# Designing a minibinder for a PTS IIA subunit

The binder covers a helical surface of the PTS lactose/cellobiose transporter subunit IIA from Dielma fastidiosa, where nonpolar side chains lie among polar and charged ones. It has 90 residues and meets this surface with its first and third helices.

Target: MNNSEMEALIMQLIMNSGNAKSLAMEAIKFARSNQLGEAEAKISEASDAINLAHNIQTQLLTLEASGQDFKFSLLLTHSQDHMMNSITTIDLAKEFVYLWKSLKGETN

Starting binder: SLDEDRIAAYKQEIYNGELLIEMGVDDPEARELIAEMEELIAEYEELIENGEDTDDVVEELDIRFIALSRVNERIFPEALREVFNDAMNQ

This is the structural model for those sequences.
Amino acid sequence: MNNSEMEALIMQLIMNSGNAKSLAMEAIKFARSNQLGEAEAKISEASDAINLAHNIQTQLLTLEASGQDFKFSLLLTHSQDHMMNSITTIDLAKEFVYLWKSLKGETN
Amino acid sequence: SLDEDRIAAYKQEIYNGELLIEMGVDDPEARELIAEMEELIAEYEELIENGEDTDDVVEELDIRFIALSRVNERIFPEALREVFNDAMNQ
Repeated sequence: MNNSEMEALIMQLIMNSGNAKSLAMEAIKFARSNQLGEAEAKISEASDAINLAHNIQTQLLTLEASGQDFKFSLLLTHSQDHMMNSITTIDLAKEFVYLWKSLKGETN
Repeated sequence: SLDEDRIAAYKQEIYNGELLIEMGVDDPEARELIAEMEELIAEYEELIENGEDTDDVVEELDIRFIALSRVNERIFPEALREVFNDAMNQ
């Protein structure tokens, strides 16, 4: 049960981080289609989703600090990498939408 | 449940791979992993429904899930470049 509960949190962290990344990639797609309002909305949604992932990461850290016996695993390691990559993807998507606006010259 | 959380995570990574293909990077390794994972997810769901042991299929899925994540990360800069090149050629 405790190992199953920890793995569930790991998978939830991965899923919510992946959702944030998907939303960021959708923002790039909308910008590519000149739907800048939709692109900005997706960026905002991505930021909200990463906050949910961050909350789950905090739960994992709290369990570790409480003396929970954490076993090292590739899945746990992957969950941290996945979250960091998603944050970077969001940041790059924001810059890409901004660059697209500049290239169009419409939204300075 | 853990089963639901696993399936959600696997499907999310597949969706990320499909988005990258839509952005213009059609990678054969990504397509192969996606196809294999879709088959394994169907098997996983069937084993769950039948109350059968899922350990082997979860192991196969976890291996491919991590591999697909790495392939998707390799592809993402290329996909972004494709979008940028389209903008510069407009």

All structures and binding effects here are computed by a model rather than measured. Each round edits the parent, the best design so far, which at first is the starting binder.

## The binder's contact helices and a loop

Q: Binder D26 sits in a loop, with no lasting target contact. Is the predicted effect of D26E on affinity positive, negative, or null?

A: Null, so the parent stays. The longer acid also makes no lasting contact, which probably explains why.

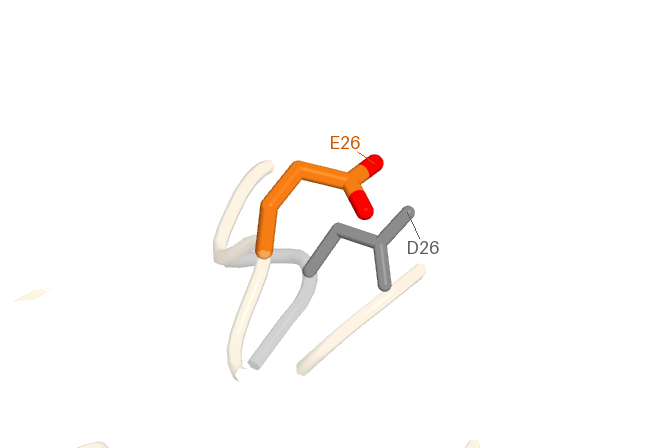
D26E, with no target residue near enough to draw; close-ups show old side chains in gray, new ones in orange and target residues in blue. In every panel, a dashed line is a polar contact in that particular model; the text follows the consensus of the predictions, so the two can differ.

Q: In binder helix 1, A9 grazes target M11, I14 and M15, N16 hydrogen-bonds to target S22 and touches M25, and E22 pairs with target K29. In helix 3, F84 rests on target F96 and L99. What change in binding is predicted for A9P, N16Q, E22R and F84I together?

A: None, and the parent stays. P9 sits more firmly on the same residues, and Q16 adds target K21 and the G18 backbone. However, R22 loses the salt bridge and I84 only brushes target F96. Gains and losses may cancel.

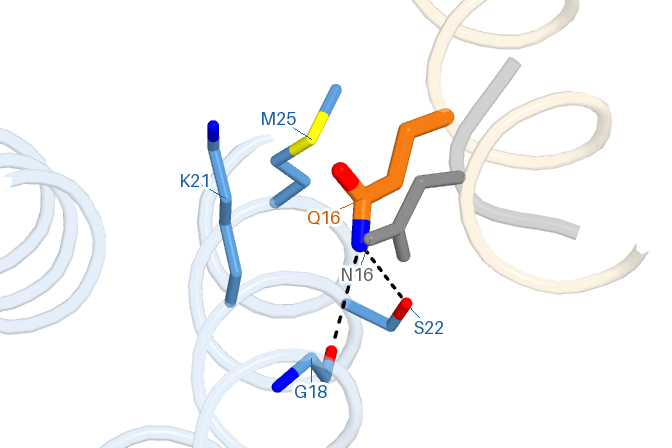
N16Q with target G18, K21, S22 and M25.

Q: Binder A9 only skims target M11, I14 and M15. Evaluate the modelled effect of A9Q on affinity.

A: No discernible effect, so it is dropped. Q9 lies against target M11 and I14, but binder L2 and D5 lose contacts, perhaps offsetting the gain.

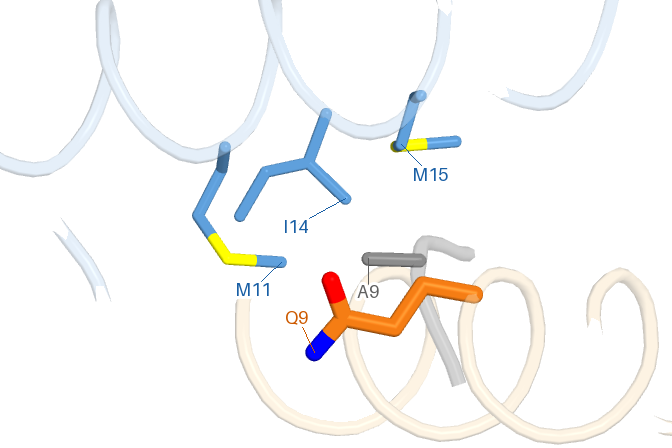
A9Q with target M11, I14 and M15.

Q: Binder M23, in helix 1, leans on target M25. Is the computed effect of M23W positive, negative, or null?

A: Null, and methionine stays. The ring also reaches target I28, while binder Q12 and L19 lose contact with target S22. The bulk seems to fit without a net benefit.

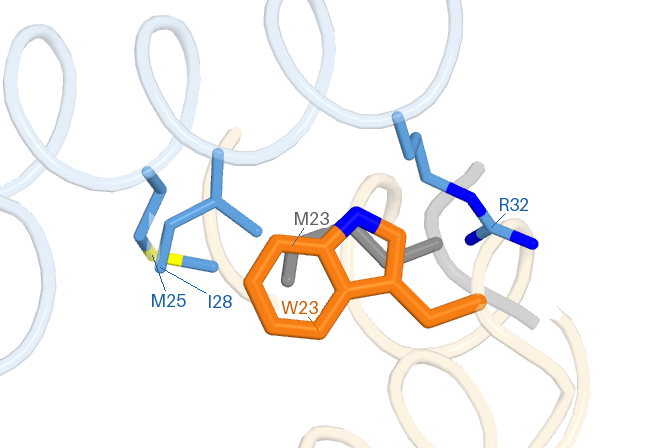
M23W with target M25, I28 and R32.

Q: Binder D5, early in helix 1, hydrogen-bonds to target Q12. Give the expected binding consequence of D5H.

A: None, so the parent stands. H5 touches target A8 and Q12 without the hydrogen bond, suggesting that the bond is replaceable.

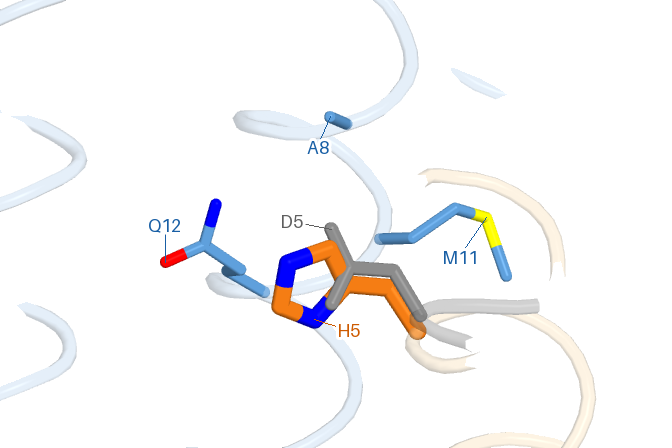
D5H with target A8, M11 and Q12.

Q: Binder E73, in helix 3, lies against target N85. How does E73F affect predicted affinity?

A: Not discernibly, and it is set aside. F73 meets the same polar residue, which probably offers a nonpolar ring little to bury against.

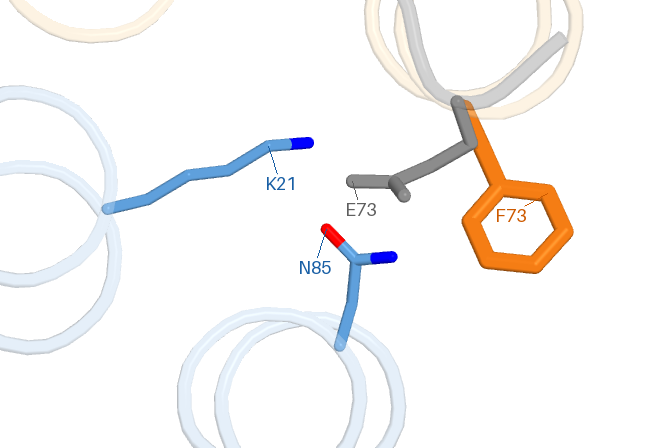
E73F with target K21 and N85.

Q: Binder L80, in helix 3, just reaches target I28. Is the predicted effect of L80V positive, negative, or null?

A: Null, so leucine stays. V80 contacts target F96 instead, apparently an even exchange of nonpolar partners.

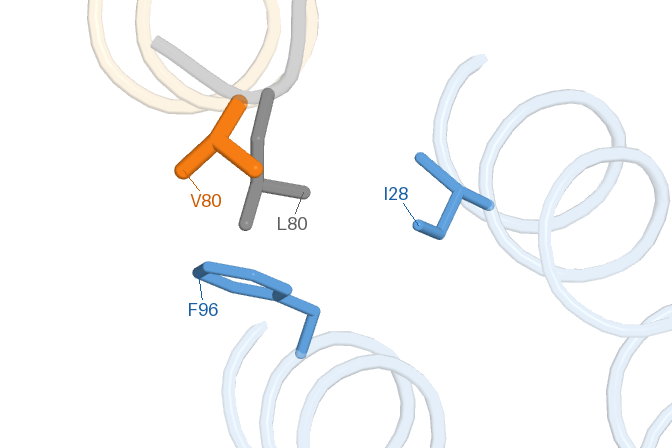
L80V with target I28 and F96.

## The target helix from E7 to K29

Q: Binder R6, in helix 1, forms a salt bridge with target E7 and touches M11. What verdict describes the modelled change in binding for R6D?

A: None, and the parent remains. D6 keeps target M11 but loses the bridge. Since even charge reversal is tolerated, that pairing probably adds little.

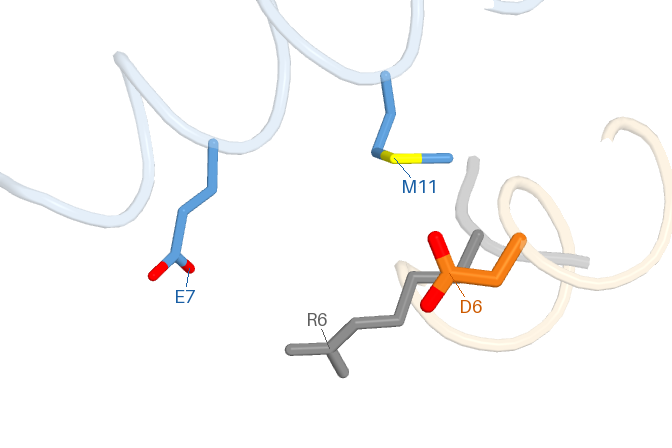
R6D with target E7 and M11.

Q: Binder L20, in helix 1, rests on target M25. Evaluate the effect of L20Y on computed affinity.

A: No discernible effect, so it is not kept. Y20 still covers target M25, while binder N16 trades its S22 and M25 contacts for a hydrogen bond to the target's G18 backbone. The ring seems merely to reshuffle contacts.

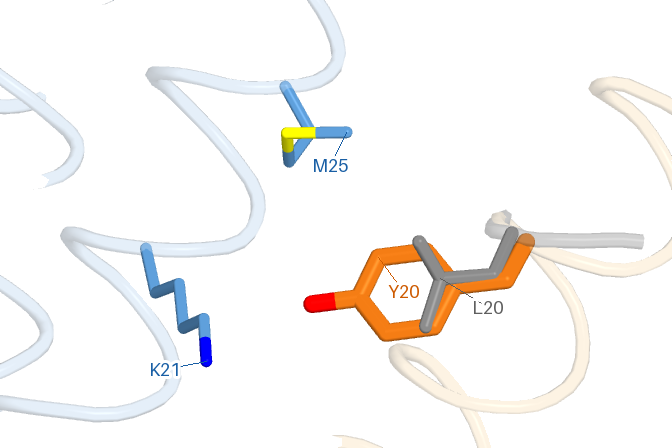
L20Y with target K21 and M25.

Q: Binder E22 forms a salt bridge with target K29. Is the expected effect of E22D positive, negative, or null?

A: Null, leaving the parent unchanged. The shorter acid still reaches the lysine, so either length seems to serve.

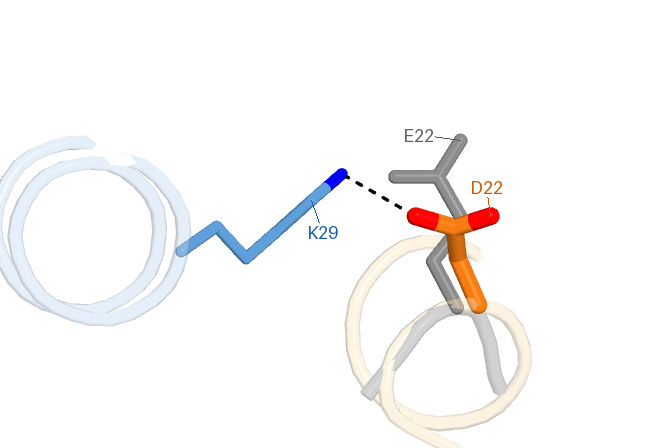
E22D with target K29.

Q: Binder A9 makes only glancing contact with target M11, I14 and M15. Describe the predicted binding consequence of A9H.

A: Improvement, and this becomes the parent. H9 settles against target M11 and I14, while binder L2 gains target M11 and D5 gains target M15. A flat ring may suit this nonpolar patch, but glutamine reaches the same residues without benefit, so contacts alone do not explain the gain.

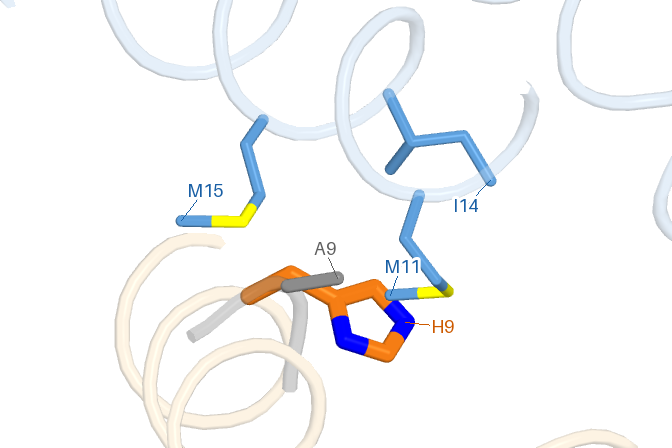
A9H with target M11, I14 and M15.

## Around target G18, K21 and F96

Q: In this parent, binder L2 touches target E7 and M11, and L20 touches target M25. In helix 3, F76 covers target M25, I28, T89 and L92, and L80 meets target I28 and F96. Evaluate the joint effect of L2K, L20I, F76E and L80M on predicted affinity.

A: Predicted affinity increases, and all four edits carry forward. E76 forms a salt bridge with target K21 and a hydrogen bond with T89. I20 and M80 keep their predecessors' partners, and K2 only grazes target E7. The new polar pairing may help, but this round cannot assign credit to any one edit.

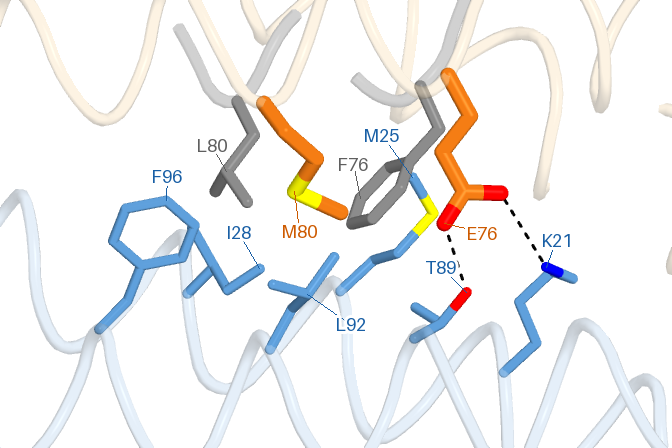
F76E and L80M with target K21, M25, I28, T89, L92 and F96.

Q: Binder Q12, in helix 1, lies over target G18 and N19 and hydrogen-bonds to the backbone of M15 and N19. Is the modelled effect of Q12I positive, negative, or null?

A: Positive, giving a new parent. I12 sits on target M15 and G18, and binder N16 gains hydrogen bonds to the backbone of target G18 and S22. Glycine leaves a hollow on a helix, which isoleucine may cover without the cost of stripping water from an amide.

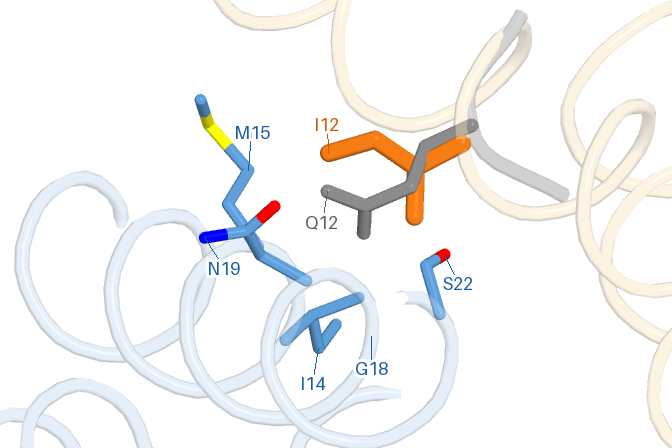
Q12I with target I14, M15, G18, N19 and S22.

Q: Binder V83, in helix 3, nestles among target I28, R32, F96 and W100. What is the computed binding consequence of V83L?

A: Decline, and a large one, so valine stays. L83 keeps the other partners but loses target W100, and across the interface binder N16 and L19 lose packing against target S22. The longer side chain may fit poorly and shift the whole binder.

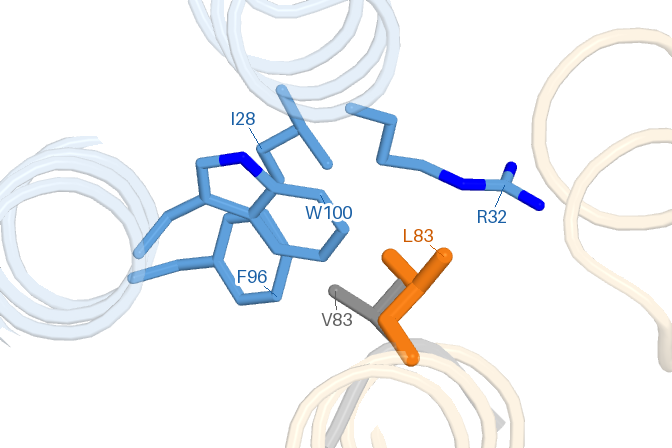
V83L with target I28, R32, F96 and W100.

## Around target S22, M25 and I28

Q: Binder L19, in helix 1, covers target S22 and M25. Evaluate the effect of L19E on expected affinity.

A: Expected affinity decreases, and the edit is dropped. E19 keeps target M25 and gains a salt bridge with K29, but leaves S22, while binder I12, N16 and M23 lose contacts. Partly burying a charge, close to binder E22, probably costs more than the bridge returns.

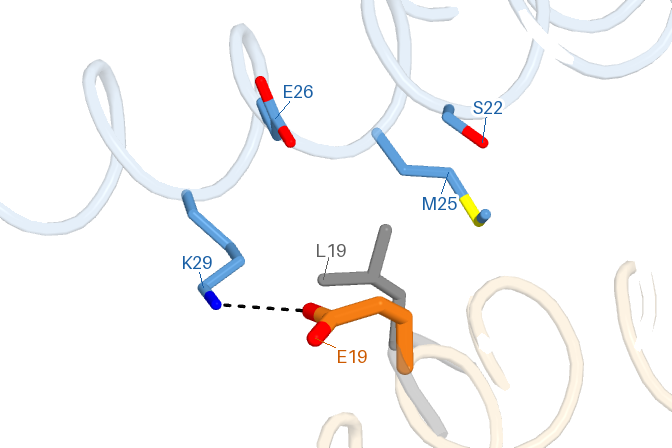
L19E with target S22, M25, E26 and K29.

Q: Binder L19 rests on target S22 and M25. In helix 3, F65 lies against target I14 and H78, S69 skims target H78 and H82, and E82 brushes target R32. Is the predicted effect of L19I, F65M, S69G and E82D together positive, negative, or null?

A: Strongly negative, so the parent stands. The model cannot place this binder reliably, leaving its contacts unknown. Glycine may weaken helix 3, and losing the aromatic ring may loosen packing, but no edit can be singled out.

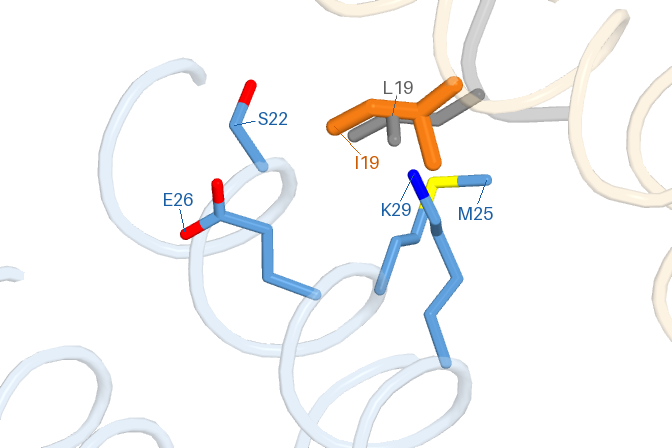
L19I with target S22, M25, E26 and K29.

Q: Binder M80 spans target I28 and F96. Sum up the modelled binding consequence of M80L.

A: Decline, so methionine stays. L80 meets target L92 instead, and binder N16, I20 and M23 lose contacts. This isolates one of the four edits adopted together: in this parent, flexible methionine seems to fit better than branched leucine.

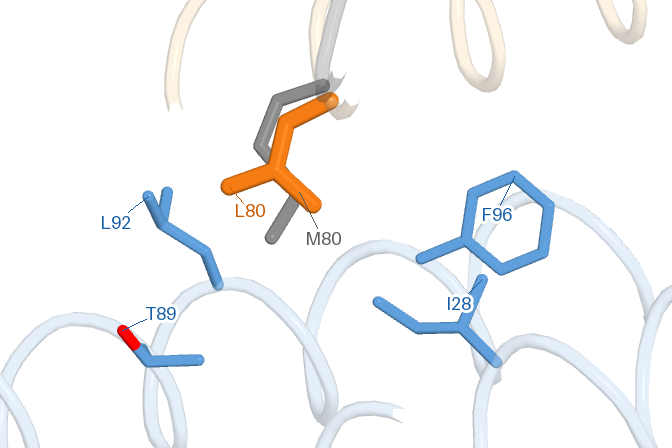
M80L with target I28, T89, L92 and F96.

## The whole interface

The best design carries L2K, A9H, Q12I, L20I, F76E and L80M. It is predicted to bind far better than the start, with a confidently modelled interface.

Final binder: SKDEDRIAHYKIEIYNGELIIEMGVDDPEARELIAEMEELIAEYEELIENGEDTDDVVEELDIRFIALSRVNERIEPEAMREVFNDAMNQ

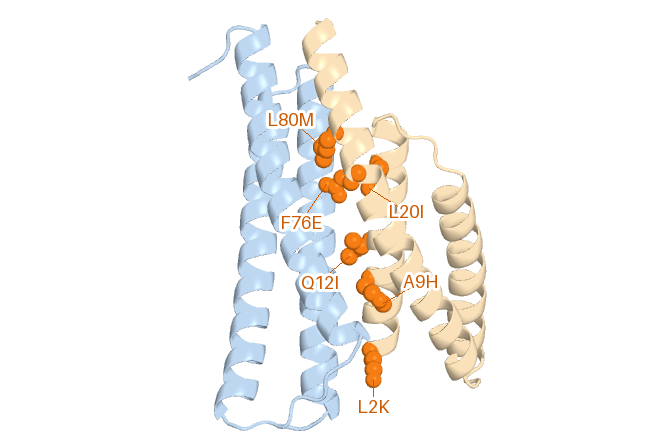
The final complex, with the target in pale blue, the binder in pale orange and side chains that differ from the start as orange spheres.

Along binder helix 1, the predictions favor histidine at 9 against target M11 and M15, isoleucine at 12 over target G18, and leucine at 19 on target S22 and M25. Between them, binder N16 supplies hydrogen bonds.

Along helix 3, they favor methionine at 80 and compact valine at 83 on the nonpolar patch around target I28 and F96. Glutamate at 76 complements target K21 and T89, although its contribution is never isolated.

Edits at binder positions 5, 6, 22 and 26, and aromatic rings at 20, 23 and 73, leave predicted binding about the same. The predictions argue against an acid at 19, leucine at 80 or 83, and the combination of L19I, F65M, S69G and E82D.